Designing a minibinder against a CheY subfamily protein

The target is a CheY subfamily protein from Cyanophyceae, or possibly one domain of it.

Target sequence: MKTVLVVEDTKSDQLLVQGLLKSMGTEAVICNNADEALEWLNKNTVPDLIMLDIVMPDISGYDLCRKIRGELALEDVPIVFCSTKNEDYDRFWALRQGGNAYLIKPYSPIELMKTVKPYIS

Starting binder sequence: SEERERLRRIVKDAGFAVMREDEALEEVQRRLAASGGSFAEAQRRLAALLESLRRLGDRLSEAYHALDDEDQ

Backbone model:
């Protein structure tokens, strides 16, 4: 079974992504913020995919991505950013920080599945 | 407004400039690491500079989108 770590502080977004991932036969691990995500990653086997919101209460998703790639040295795990920020700079900057894909909120179930499926199939 | 659009474009251009400098400085970092010489102080200073530059890149995204939201 594939495991997806989801870092998302908004309850409705958590429930949406969790339901969609479950329908794809994957386990979703929900972290409410960057500290929870870093703690989980230090205690557990590397997930098959990490989904990061850019705007979070403690540190930005960009900063968390850099910590995952640098401090934790997790160079190979796919990272998908989720964000309401819909500009070309934001997409390119996310990839520059170590991300693999960028999903714009609000997204349809089809958009989420298309973006995530290459990493968990 | 026209002035708002001009300011947003300037901030966005600054963001892409930061992105270009990030790439250039990473190349310097790679070349120092590959040189085989003792460049520990230079590598430490370059790492700190890259960290600051990346935070600036994050902030420029925030500034761009703040200009988007302040039309009210």
């Amino acid at each position: 079974m594939k495991t997806v770590l989801v870092v998302e502080d908004t309850k409705s977004d958590q429930l949406l992504v969790q339901g969609l991932l479950k329908s794809m036969g994957t386990e979703a691990v929900i972290c409410n913020n960057a500290d929870e995500a870093l703690e989980w990653l230090n205690k557990n086997t590397v997930p098959d995919l990490i989904m990061l919101d850019i705007v979070m209460p403690d540190i930005s998703g960009y900063d968390l991505c850099r910590k995952i790639r640098g401090e934790l040295a997790l160079e190979d795990v796919p990272i998908v950013f989720c964000s309401t920020k819909n500009e070309d700079y934001d997409r390119f900057w996310a990839l520059r920080q170590g991300g693999n894909a960028y999903l714009i909120k609000p997204y349809s179930p089809i958009e989420l599945m298309k973006t995530v499926k290459p990493y968990i199939s | 407004s026209e002035e708002r659009e001009r300011l947003r474009r300037i901030v966005k251009d600054a963001g892409f400039a930061v992105m270009r400098e990030d790439e250039a400085l990473e190349e310097v970092q790679r070349r120092l690491a590959a040189s085989g010489g003792s460049f520990a102080e230079a590598q430490r200073r370059l790492a700190a500079l890259l960290e600051s530059l990346r935070r600036l890149g994050d902030r420029l995204s925030e500034a761009y989108h703040a200009l988007d939201d302040e039309d009210q």

None of these binders has been made or assayed, so every structure and binding effect is a prediction.

1. What does glutamate do in place of the binder's Asp58, a helix 2 residue that packs against the target's Tyr62, forms a salt bridge with Arg66 and hydrogen-bonds to Trp93? Predicted affinity decreases relative to the starting design, which remains the parent. The candidate has no reliable pose. The charge is unchanged, so the extra methylene may carry the carboxylate past its partners.

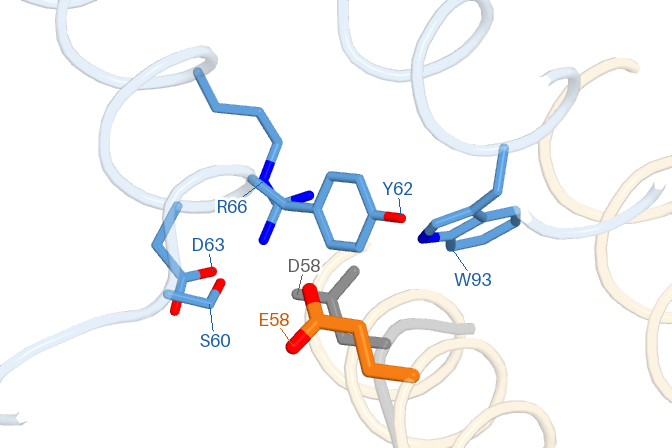
Glutamate (orange) in place of Asp58 (gray), with target residues in blue, including Tyr62, Arg66 and Trp93. In every panel, a dashed line is a polar contact in that particular model; a bond that most other predictions lack is treated as absent in the text.

2. How does tyrosine fare in place of Phe16, which lies in helix 1 against the target's Asp88, Tyr89 and Phe92? Predicted affinity is about the same, and the parent stays. Tyr16 packs on Tyr89 and hydrogen-bonds to its backbone, but the other two contacts go, as does the salt bridge from binder Lys12 to target Asp88. Gains and losses may cancel.

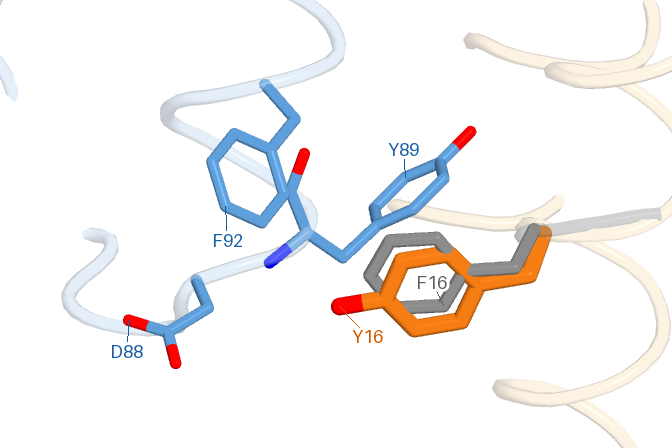
Tyrosine in place of Phe16, near target Asp88, Tyr89 and Phe92.

3. What follows from asparagine in place of Val18, a helix 1 residue resting on the target's Trp93? The predicted effect is neutral, so the substitution is not kept. Asn18 only grazes Trp93, while among other shifts binder Arg8 gains a salt bridge to target Glu87. The valine contact seems to be a modest one.

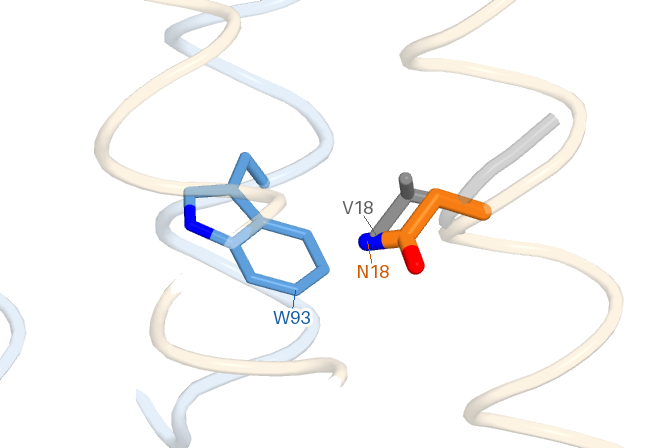
Asparagine in place of Val18, beside target Trp93.

4. What about asparagine in place of Phe16, the ring that meets the target's Asp88, Tyr89 and Phe92? Computed binding goes down, and no dependable pose emerges. Since tyrosine is tolerated here, the likely problem is that a small polar amide cannot cover the target's aromatic surface as a ring does.

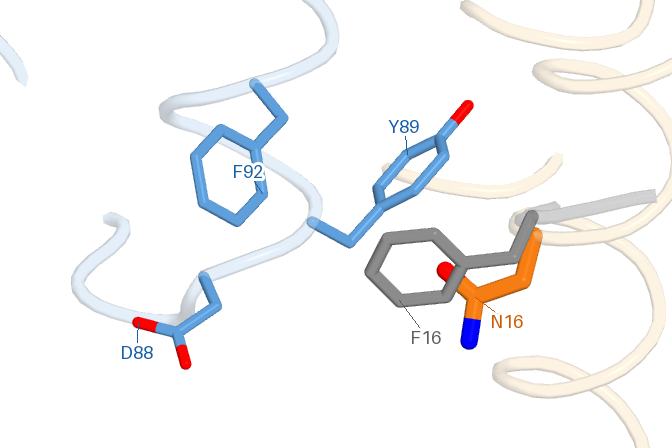
Asparagine in place of Phe16, with target Asp88, Tyr89 and Phe92.

5. How does the complex respond to glutamine in place of Met19, which reaches from helix 1 to the target's Tyr89, Phe92, Trp93 and Arg96? The substitution is predicted to destabilize it, leaving the binder's placement uncertain. Glutamine is similar in length, but its amide is probably costly to bury among aromatic rings that suit methionine's flexible, nonpolar chain.

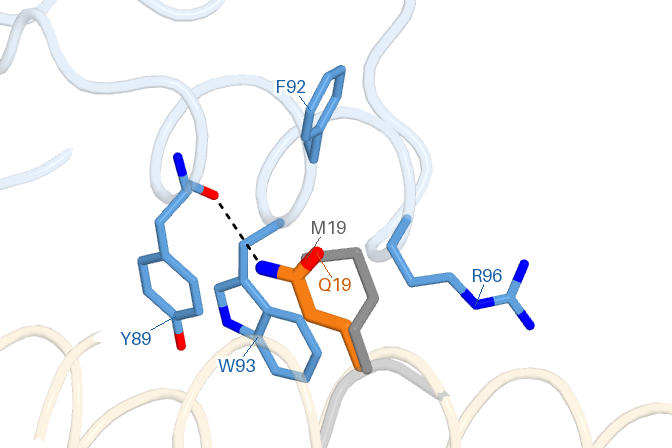
Glutamine in place of Met19, among target Tyr89, Phe92, Trp93 and Arg96.

6. What comes of alanine in place of Gly15, a helix 1 residue that just brushes the target's Tyr89? Predicted affinity hardly moves, and the parent is retained. Ala15 does pack against Tyr89, so there is room for a methyl group, but the added contact is apparently too small to matter.

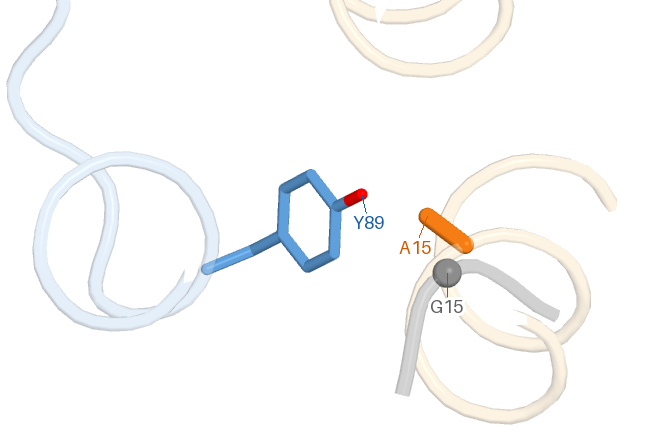
Alanine in place of Gly15, next to target Tyr89.

7. What happens with lysine in place of His65, which packs from helix 2 against the target's Lys85, Glu87 and Asp90 and hydrogen-bonds to Asp90? Predicted affinity is far lower, with no trustworthy pose. Although two acidic residues are close, lysine may lose the ring's fit and hydrogen-bond geometry while bringing a positive charge near the target's Lys85.

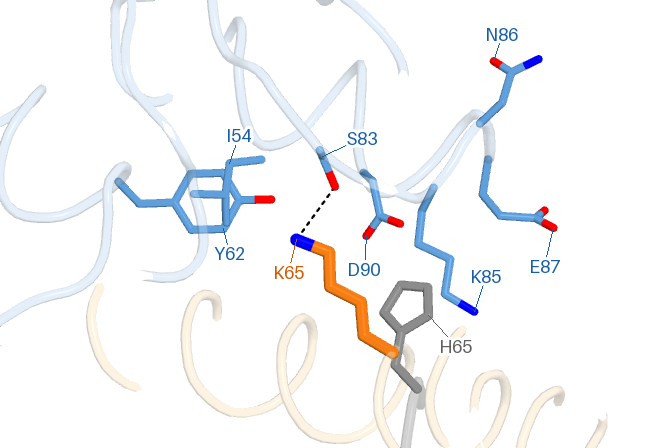
Lysine in place of His65, with target residues including Lys85, Glu87 and Asp90.

8. What is the effect of lysine in place of Glu26, a helix 1 salt-bridge partner of the target's Arg96? The predicted effect is strongly negative, and the binder finds no convincing position. Reversing the charge presumably turns attraction to Arg96 into repulsion.

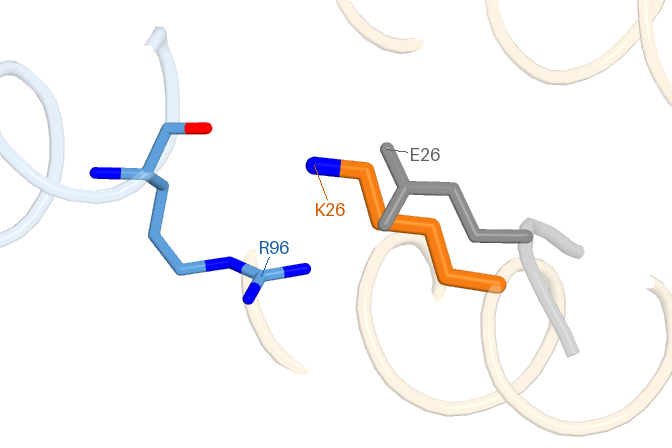
Lysine in place of Glu26, facing target Arg96.

9. How does tryptophan do in place of Gly57, whose backbone in helix 2 hydrogen-bonds to the target's Tyr89? Computed binding goes down sharply, and the pose is unresolved. Glycine probably lets the helix approach the target closely, leaving no space for a bulky indole.

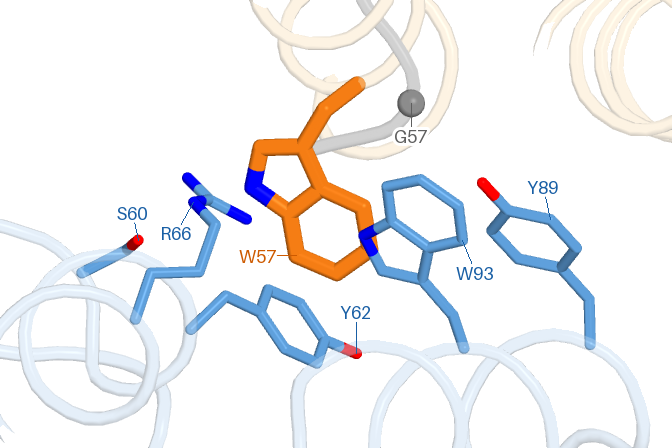
Tryptophan in place of Gly57, laid onto the parent's pose near target Tyr62, Arg66, Tyr89 and Trp93.

10. What changes with aspartate in place of Ser61, a helix 2 residue that touches the target's Tyr89 and hydrogen-bonds to Asp90? Predicted affinity decreases, and no reliable pose is found. A plausible reason is that the short side chain holds a negative charge close to Asp90, with little nonpolar surface to compensate.

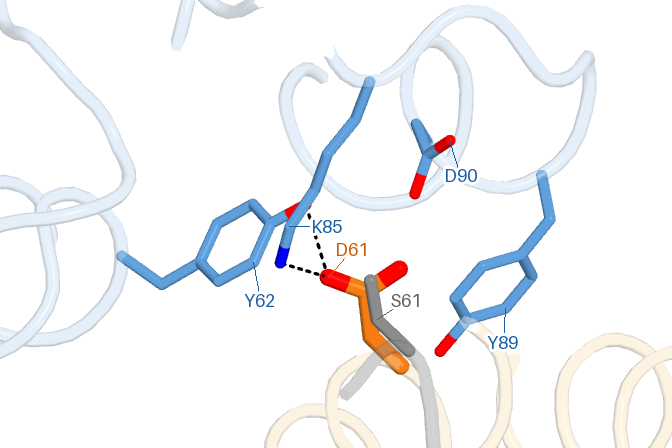
Aspartate in place of Ser61, near target Tyr62, Lys85, Tyr89 and Asp90.

11. And glutamate in place of Ser61, the same neighbor of the target's Tyr89 and Asp90? Predicted affinity increases, and this candidate becomes the parent. Glu61 packs against the target's Tyr62, Tyr89 and Asp90, hydrogen-bonds to Tyr62 and forms a salt bridge with Lys85. Its greater reach than aspartate probably allows contacts that outweigh the like charge of Asp90. Helix 1 contacts also shift: binder Arg8 pairs with target Glu87, Lys12 trades its salt bridges for packing on Tyr89, and Phe16 leaves Asp88.

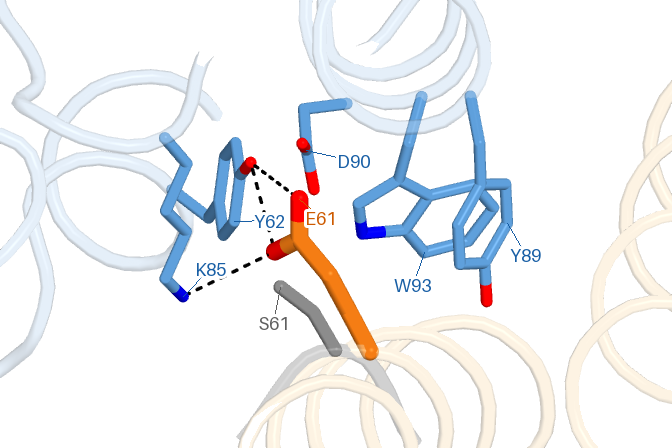
Glutamate in place of Ser61, with target Tyr62, Lys85, Tyr89, Asp90 and Trp93.

12. In this parent, what does tyrosine do in place of Phe16, which now packs on the target's Tyr89 and Phe92? The substitution is predicted to stabilize the complex and is carried forward with Glu61. Tyr16 touches the same two rings, so the contacts do not explain the gain. The same change was neutral in the starting design, which shows that a substitution's value can depend on the rest of the binder.

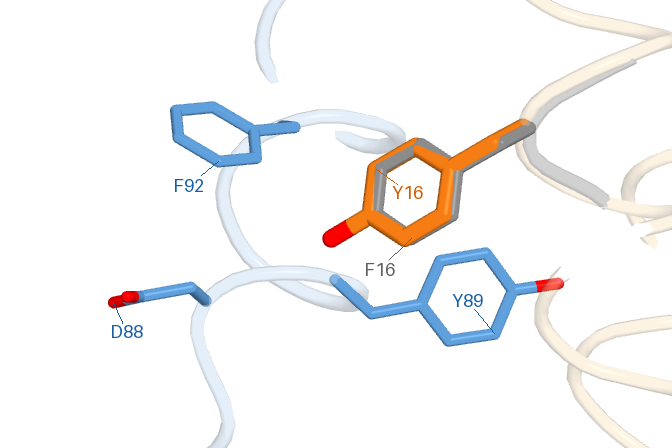
Tyrosine in place of Phe16, alongside target Asp88, Tyr89 and Phe92.

13. What results from leucine in place of Arg8, the helix 1 residue now paired with the target's Glu87? Predicted affinity falls steeply, and the parent stands. Leu8 makes no lasting contact with the target, although binder Glu61 gains some packing on target Lys85 and Asp90. The lost salt bridge is the likely cause, as leucine offers nothing to a carboxylate.

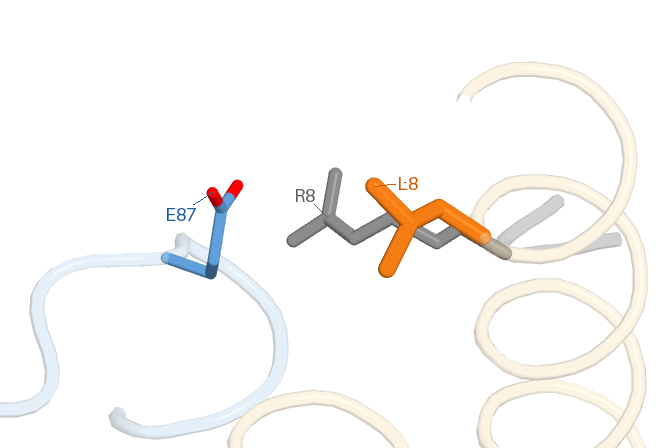
Leucine in place of Arg8, with target Glu87.

14. How does glutamine fare in place of Lys12, which lies in helix 1 against the target's Tyr89? The predicted effect is large and negative, and the candidate lacks a dependable pose. Lysine's long hydrocarbon stem may cover the ring better, and its charge may suit the acidic Glu87 and Asp88 nearby, even without a salt bridge.

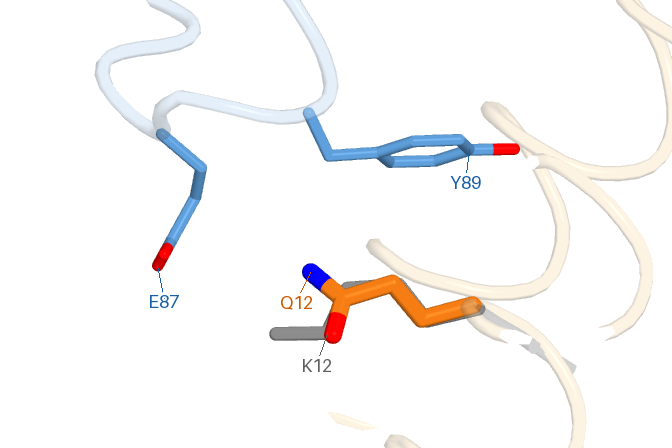
Glutamine in place of Lys12, near target Glu87 and Tyr89.

15. What about asparagine in place of Glu23, a helix 1 residue in only glancing contact with the target's Arg96? Predicted affinity is much lower. Asn23 skims Arg96 just as lightly, so the contacts do not account for the drop. Weaker long-range attraction to the arginine, or asparagine's poorer fit to a helix, could contribute.

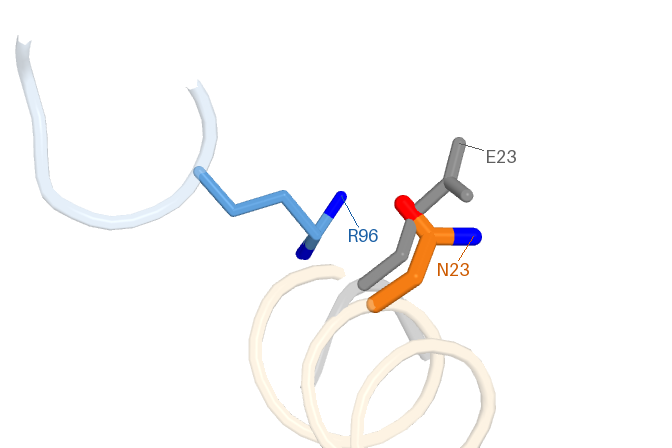
Asparagine in place of Glu23, near target Arg96.

16. What happens with leucine in place of Glu61, which in the current parent hydrogen-bonds to the target's Tyr62, packs on Tyr62 and Tyr89, and sits near the like-charged Asp90? Computed binding goes up, making this the new parent. Leu61 packs against the target's Tyr62, Tyr89, Asp90 and Trp93, and a backbone hydrogen bond links it to Tyr89. It probably fills this aromatic site without the charge repulsion. Taken with serine, aspartate and glutamate, it suggests that nonpolar reach is what counts here.

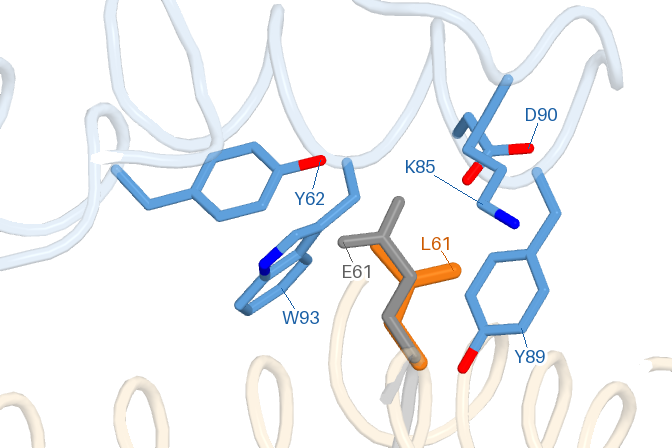
Leucine in place of Glu61, among target Tyr62, Lys85, Tyr89, Asp90 and Trp93.

17. What does histidine do in place of Arg54, which packs from helix 2 on the target's Arg66 and lies near the positive Arg96? Predicted affinity is essentially unchanged, so the arginine stays. His54 keeps the packing on Arg66 and removes the like-charge pairing, which suggests that this repulsion costs little.

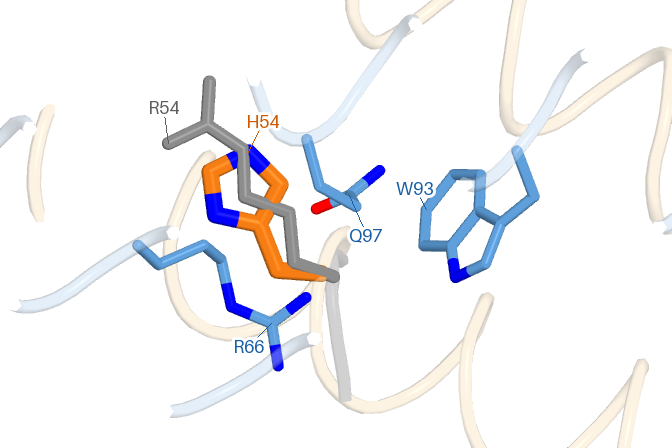
Histidine in place of Arg54, with target Arg66, Trp93 and Gln97.

18. What comes of proline in place of Ala40, a helix 2 residue with no regular target contact? Computed binding holds level, and the parent is kept. Pro40 also stays clear of the target. Proline often disrupts helices, but it may be tolerated here because it falls near the start of one.

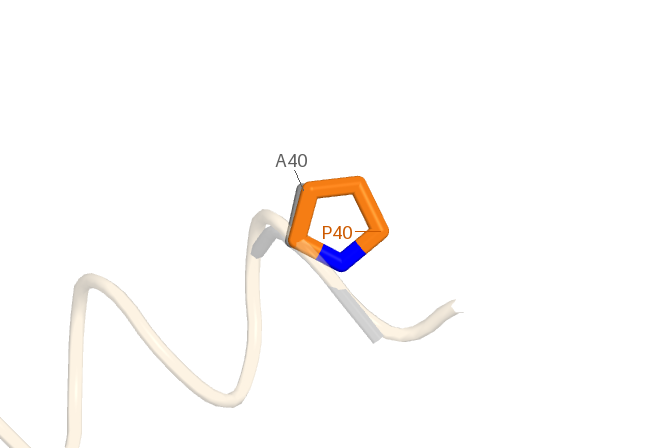
Proline in place of Ala40, with no target residue close enough to be drawn.

19. How does glutamate fare in place of Asp68, which in this parent has no persistent contact from helix 2 to the target? The predicted effect is negligible, and the substitution is not adopted. Glu68 comes near the target's like-charged Glu87, but this peripheral, probably solvent-exposed encounter seems to matter little.

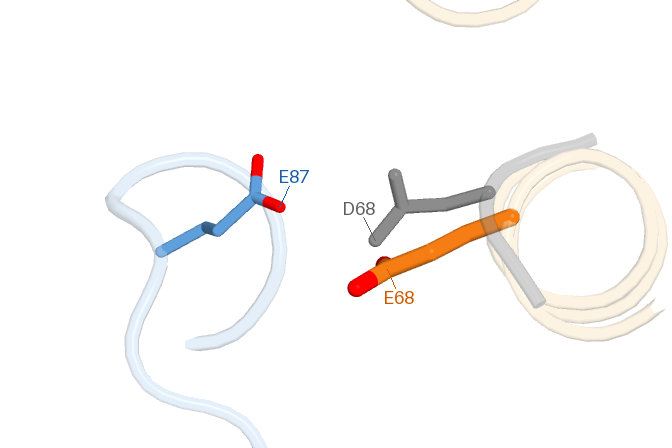
Glutamate in place of Asp68, near target Glu87.

The best design overall is candidate 16, with tyrosine in place of Phe16 and leucine in place of Ser61. Its predicted affinity is far higher than that of the starting design, and its interface is modelled with confidence.

Final binder sequence: SEERERLRRIVKDAGYAVMREDEALEEVQRRLAASGGSFAEAQRRLAALLESLRRLGDRLLEAYHALDDEDQ

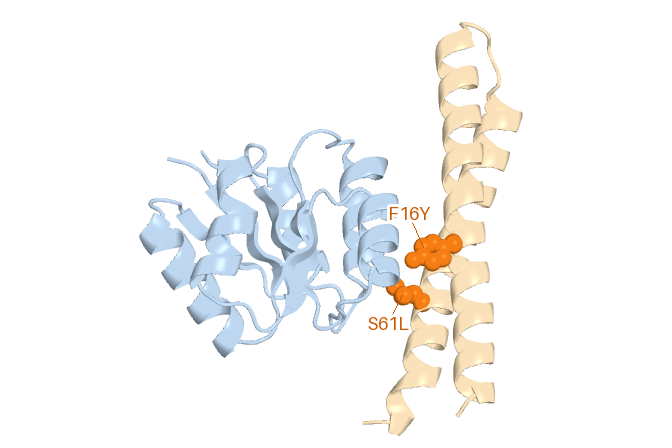
The whole final complex, with the target in pale blue, the binder in pale orange and the side chains that differ from the start as orange spheres.

The predictions favor a binder that covers the target's aromatic patch of Tyr62, Tyr89, Phe92 and Trp93 with nonpolar surface. That means leucine at binder position 61, methionine at 19 and an aromatic ring at 16, with tyrosine preferred in the one comparison made after position 61 changed. Binder Lys12 and Tyr64 also lie against Tyr89, though Tyr64 was never varied.

Around this patch, the predictions favor well-placed polar partners: binder Arg8 for target Glu87, His65 for Asp90, the short Asp58 for Arg66 and Trp93, and Glu26 with the unvaried Asp22 for Arg96. Binder Glu23 is also worth keeping despite its light contact. Positions 15, 18, 40, 54 and 68 each accept the one substitution tried, with no predicted gain. The changes to avoid are polar amides at 12, 16, 19 and 23, a bulky side chain at 57, a longer acid at 58, a short acid at 61, lysine at 26 or 65, and loss of the positive charge at 8.